The target was a HEPN domain-containing protein from Methanomicrobiales, possibly a single domain of the full protein.

Target sequence: MSFQWSHYIGIARFLLRNIDDINEEAAYRSAISRAYYAAFCHAKYYAKDNSGFIPENTADDHLILREHFRTSGKSDIVRSLQRLREWRNSSDYNDPSYKANEQIARQAIRQAETVINKLN

Starting minibinder sequence: SKSLEELKAEFKQLMKELFALLKALDEAGDNEEELQAINKEAIAAMSKIEKSKAAVKEKKAEEANQ

Structure prediction before any mutation:
Amino acid sequence: MSFQWSHYIGIARFLLRNIDDINEEAAYRSAISRAYYAAFCHAKYYAKDNSGFIPENTADDHLILREHFRTSGKSDIVRSLQRLREWRNSSDYNDPSYKANEQIARQAIRQAETVINKLN
Amino acid sequence: SKSLEELKAEFKQLMKELFALLKALDEAGDNEEELQAINKEAIAAMSKIEKSKAAVKEKKAEEANQ
Repeated sequence: MSFQWSHYIGIARFLLRNIDDINEEAAYRSAISRAYYAAFCHAKYYAKDNSGFIPENTADDHLILREHFRTSGKSDIVRSLQRLREWRNSSDYNDPSYKANEQIARQAIRQAETVINKLN
Repeated sequence: SKSLEELKAEFKQLMKELFALLKALDEAGDNEEELQAINKEAIAAMSKIEKSKAAVKEKKAEEANQ
């Protein structure tokens, strides 16, 4: 029985639903992170099961997965994963001039669902 | 019976616990068994948060009727 990565989308939506009673930026940041990991993990196991991707099971998997899709001609998946990772990276402490917000969190959820739906 | 402020404090504590679980998810890497265990805890925490949110809402309504 495989883990359902779409559960991370449910967590992201839960965070947005409960934002008035917690640190607003932390909730948006966490929702963006859950959206990215939903898409990334779904795509990783899809590629492993369907197109011969061999994960290293390290942080390098984020890059080599995108390269796998690029060489497979799935440029729309590459762009979506890249955008999600950029949103996740910009929403954490790596860019202190940038803060996660509701619009970005909602877009991240939509992009992640698009990736999941395209890779069935 | 618990006061509104006590119920709000419980809600805030439950949200802090959920954020700690989400941080643990980020740190677990690709360990599928660990990820599944943490996600089960997160689901349970989310259920507790929904119940706590409802209790806060009910207490606010009771105090508004005084």

Nothing was measured in the laboratory: every structure and every effect on binding described here was predicted by a model.

The first candidate, Q36->F, showed better predicted binding than the starting design. In the binder's second helix, Q36 had only grazed the target's M1 and F3, whereas the phenylalanine rested against S2. A nonpolar ring may have covered the start of the target chain better than a polar amide, although contacts also shifted around the target's D21 and I22. This became the best design so far.

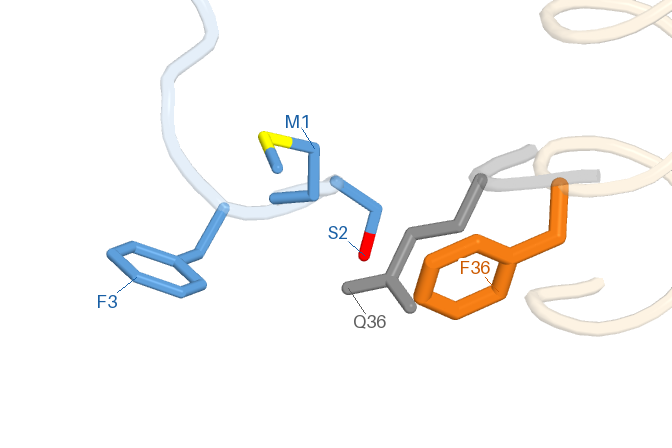
Q36->F beside the target's M1, S2 and F3, with the old side chain in gray, the new one in orange and target residues in blue. These views use one predicted model apiece and draw its polar contacts as dashes; some don't hold up in repeat predictions, and the text doesn't count them.

What L35->A did, one position earlier, was boost predicted binding. The leucine had made only glancing contact with the target's W5 and Y8, yet the smaller alanine sat against F3 and W5. Nearby, the binder's E32 reached W5, and its D30 gained contact with the target's F40 and a backbone hydrogen bond to Y45. Removing bulk probably let this end of the binder settle closer. A35 was carried forward.

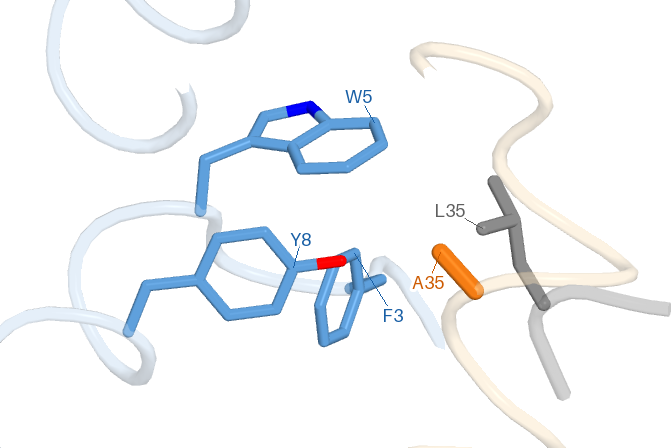
L35->A with the target's F3, W5 and Y8.

Next came K12->R in the first helix, a predicted improvement on the best design so far. The lysine had just brushed the target's I22. Arginine lay against that residue and formed a salt bridge with D20 in the same target loop. Its long side chain and broad, positively charged tip suited an acid beside a hydrophobic residue, but that did not establish the bridge as the cause of the gain. R12 was kept.

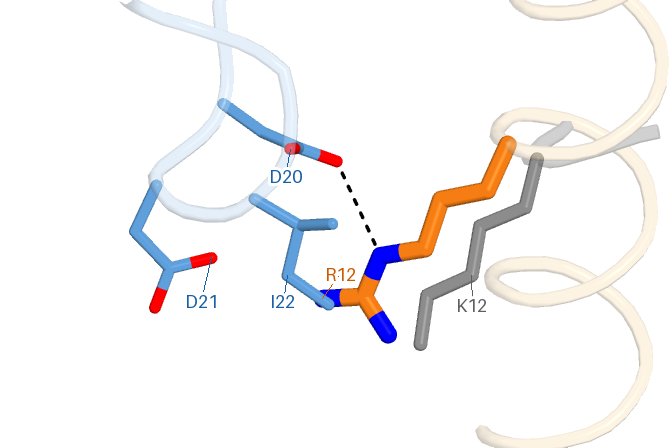
K12->R with the target's D20, D21 and I22.

L18->Q, according to the model, strongly disfavored complex formation. The binder's leucine had nestled against the target's F14, which glutamine hardly reached, and the salt bridge from binder R12 to target D20 also disappeared. An amide prefers hydrogen-bonding partners and was probably a poor substitute for hydrocarbon against an aromatic ring. L18 stayed.

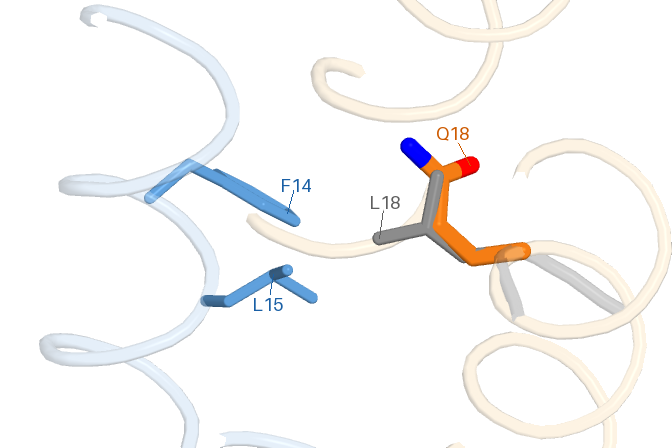
L18->Q with the target's F14 and L15.

The candidate combining E32->P and N39->Y, both in the second helix, showed better predicted binding. Proline preserved the glutamate's contact with the target's W5 and may have stiffened the start of the helix. Where asparagine had met only the target's F3, tyrosine spread across F3, H7, Y8 and I11, a largely aromatic and nonpolar surface suited to a big ring. The binder's E50 also regained a salt bridge with the target's R17. Neither replacement was tested alone, so the credit belonged to the pair, and both were carried forward.

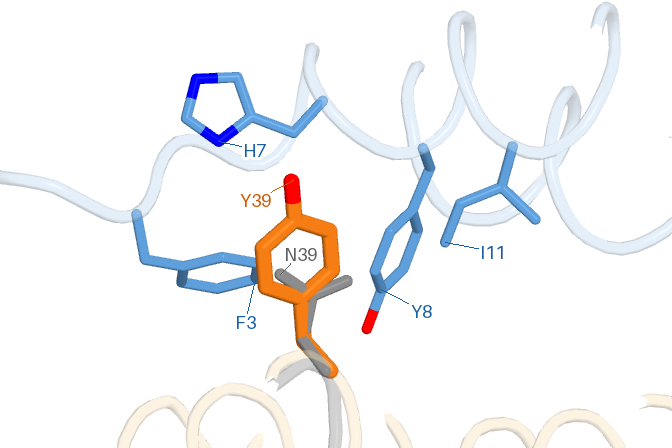
N39->Y with the target's F3, H7, Y8 and I11.

What D30->Q did, in the loop between the binder's helices, was reduce predicted binding. The aspartate had formed a salt bridge with the target's K44 while lying near the like-charged D61. Glutamine removed that repulsion, kept the contacts with F40 and Y45, and reached C41, but offered K44 only a neutral hydrogen bond. The lost charge pairing, the extra length, or both may have outweighed those gains. D30 was retained.

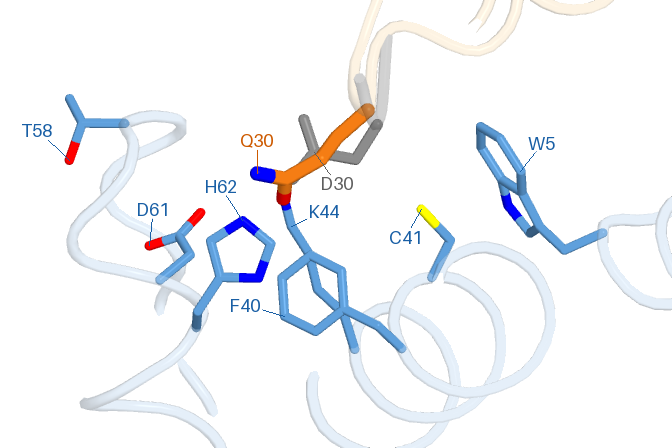
D30->Q among target residues including F40, C41, K44 and D61.

With R12->S, the model predicted essentially no change from the best design so far. Serine gave up the salt bridge to the target's D20 and scarcely reached I22. The bridge was therefore apparently dispensable, and the contacts did not explain why arginine had earlier outperformed lysine. R12 remained.

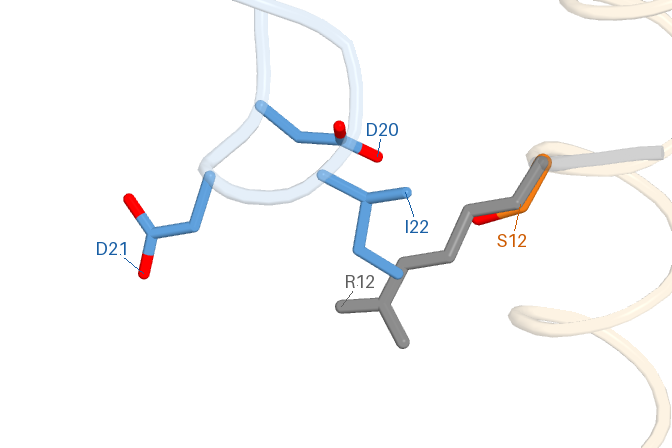
R12->S with the target's D20, D21 and I22.

I49->V left predicted complex formation about the same. Both branched, nonpolar side chains leaned on the target's F14 from the second helix, so the extra carbon of isoleucine seemed to matter little. The salt bridge from binder E50 to target R17 was lost without evident cost. I49 was kept.

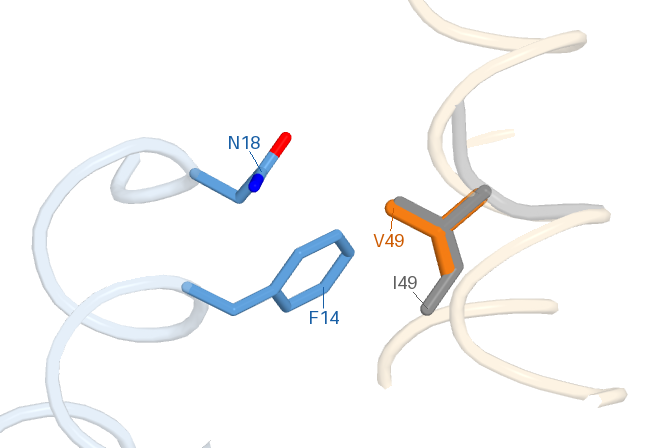
I49->V with the target's F14 and N18.

The A35->R candidate showed far poorer predicted binding. Arginine still met the target's W5 but lost alanine's contact with F3. Elsewhere, the binder's D26 lost its hydrogen bond to the target's S33, and D30 no longer lay as snugly against K44. A long, charged side chain probably crowded this aromatic patch and displaced the binder. With leucine also faring worse than alanine, the position appeared to need something small, and A35 stayed.

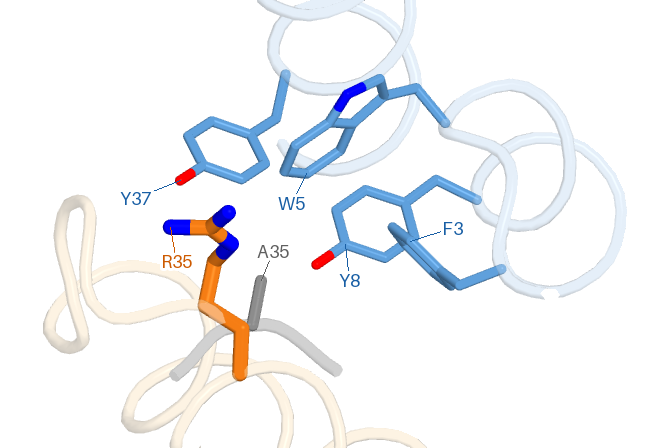
A35->R with the target's F3, W5, Y8 and Y37.

What L25->M did was leave predicted binding much as it was. From the first helix, the flexible methionine kept leucine's contacts with the target's Y8 and R34 and added I11. Meanwhile, the binder's Y39 lost touch with the target's Y8, and its D26 with Y37, so gains and losses may have cancelled. L25 was retained.

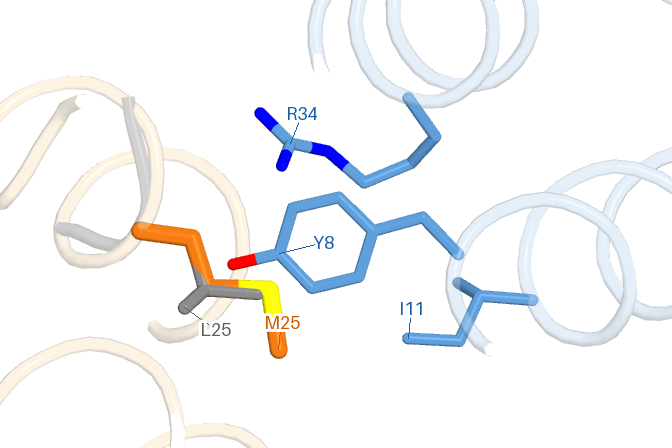
L25->M with the target's Y8, I11 and R34.

For F11->Y, also in the first helix, the prediction was no real change from the best design so far. Phenylalanine had rested against the target's N18, whereas tyrosine hydrogen-bonded to both that residue's side chain and its backbone. Such bonds often gain little because they replace bonds to water, which may have been the case here. F11 remained.

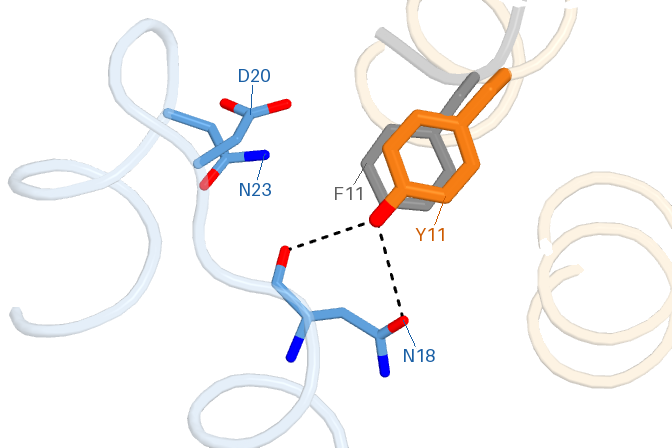
F11->Y with the target's N18, D20 and N23.

L18->F together with D30->E disfavored complex formation in the model. Phenylalanine kept the contact with the target's F14 and added L15. Glutamate preserved the salt bridge to K44 and reached C41, while still lying near the like-charged D61. However, the binder's L22 lost the target's I11, and its D26 lost both the hydrogen bond to S33 and the contact with Y37. The larger side chains may have nudged the first helix out of place, though neither could be blamed individually. Both replacements were dropped.

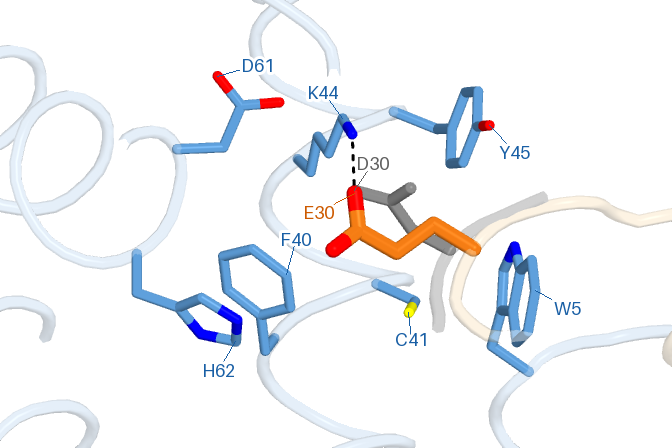
D30->E among target residues including F40, K44, Y45 and D61.

The N31->H candidate showed essentially unchanged predicted binding. In the binder's loop, asparagine and histidine alike lay at the very fringe of the target's W5, presumably too far away for their chemistry to matter. N31 stayed.

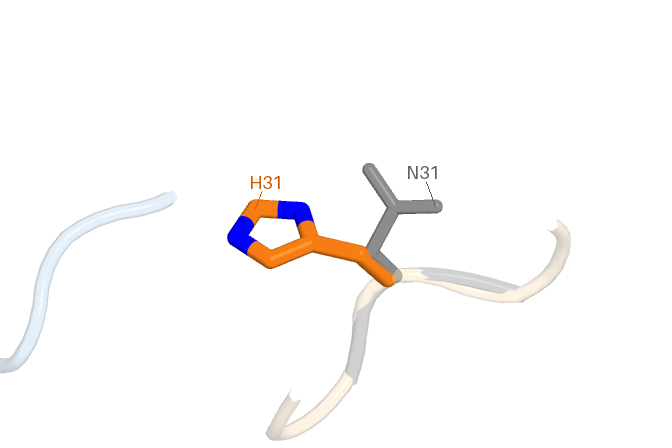
N31->H, with no target residue close enough to be drawn.

What K53->R did was leave predicted binding about where it was. Late in the second helix, lysine had hydrogen-bonded to the target's N18 and to the backbone of R17. Arginine made neither bond and only skimmed N18 and I19, and the binder's E50 lost its salt bridge to R17. These polar links at the edge of the interface apparently contributed little. K53 was kept.

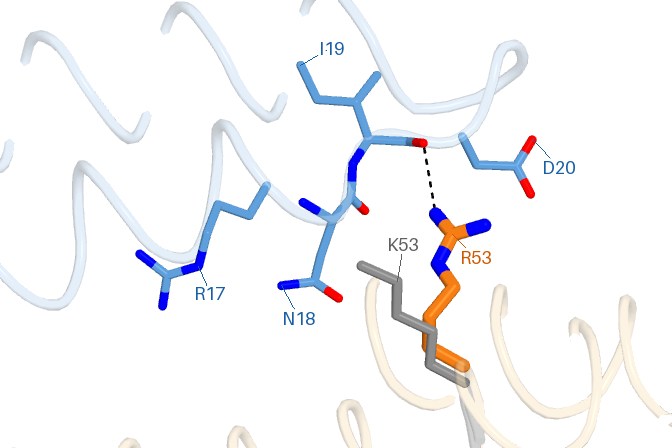
K53->R with the target's R17, N18, I19 and D20.

F36->Y brought no appreciable predicted change from the best design so far. The phenylalanine by then rested on the target's F3, and tyrosine held that contact while adding M1. The shared ring probably did the useful work, with the hydroxyl merely tolerated. F36 remained.

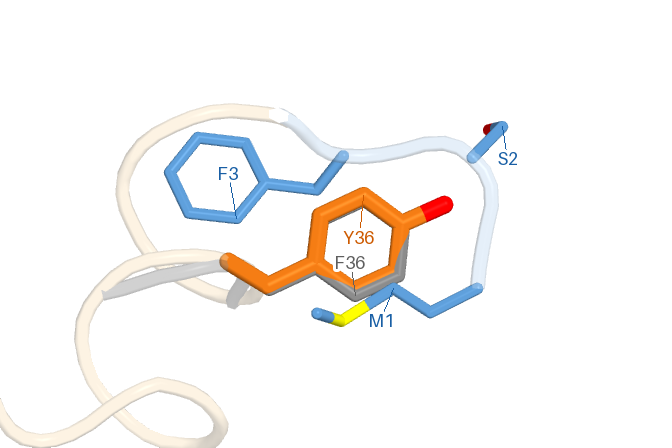
F36->Y with the target's M1, S2 and F3.

Y39->L left predicted complex formation largely unaffected. Leucine kept tyrosine's contacts with the target's F3, H7 and I11, and traded Y8 for M1. This suggested that a sizeable hydrophobic side chain could cover the surface without a ring or a hydroxyl. Y39 was retained.

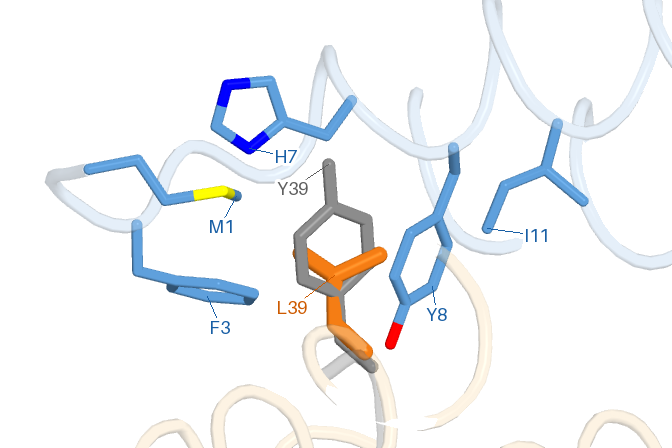
Y39->L with the target's M1, F3, H7, Y8 and I11.

The F36->L candidate showed about the same predicted binding. Leucine lay against the target's F3, as phenylalanine had. Since phenylalanine, tyrosine and leucine fared alike, and glutamine had done worse, the position seemed to reward nonpolar bulk more than any particular shape. F36 stayed.

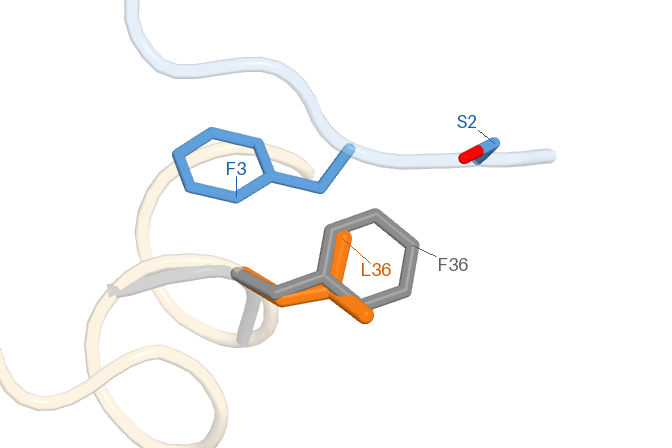
F36->L with the target's S2 and F3.

The best design overall was the one reached with E32->P and N39->Y, which also carried Q36->F, L35->A and K12->R. Its predicted binding was far better than that of the starting design, and the model was confident in its interface.

Final sequence: SKSLEELKAEFRQLMKELFALLKALDEAGDNPEEAFAIYKEAIAAMSKIEKSKAAVKEKKAEEANQ

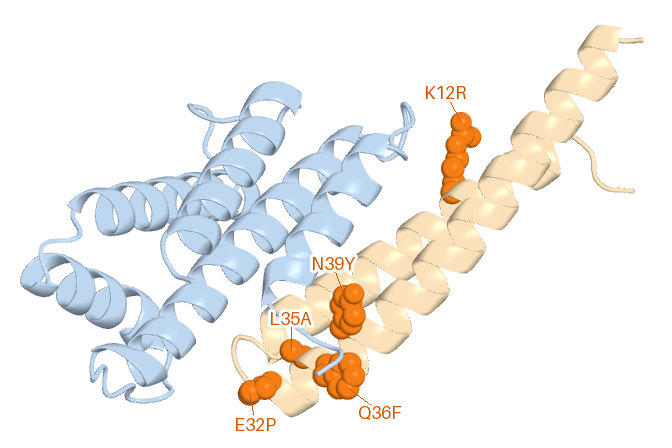
The whole final complex, with the target in pale blue, the binder in pale orange and the side chains that differ from the start as orange spheres.

Taken together, the predictions favored a binder that covered the target's nonpolar stretch from F3 to L15. Around the target's F3, W5, H7 and Y8, that meant a small residue at binder position 35 and sizeable hydrophobic ones at 36 and 39, with P32 supported only in combination with Y39. Against the target's F14, they favored leucine at binder position 18 and accepted isoleucine or valine at 49. The binder's F19, L22 and M46 extended this nonpolar contact, and its D26 paired with the target's S33 and R34, but none of these was varied. In the binder's loop, the short, acidic D30 was the preferred partner for the target's K44.

The replacements to avoid, on these predictions, were a polar side chain at binder position 18, a bulky or charged one at 35, a neutral amide at 30, and enlarging 18 and 30 together. Binder positions 11, 25, 31 and 53 tolerated the alternatives tried, and at 12 arginine beat lysine but serine did about as well. Polar bonds around the target's R17, N18 and D20 could often be gained or lost with little predicted effect, while a close fit to its aromatic residues appeared to matter more.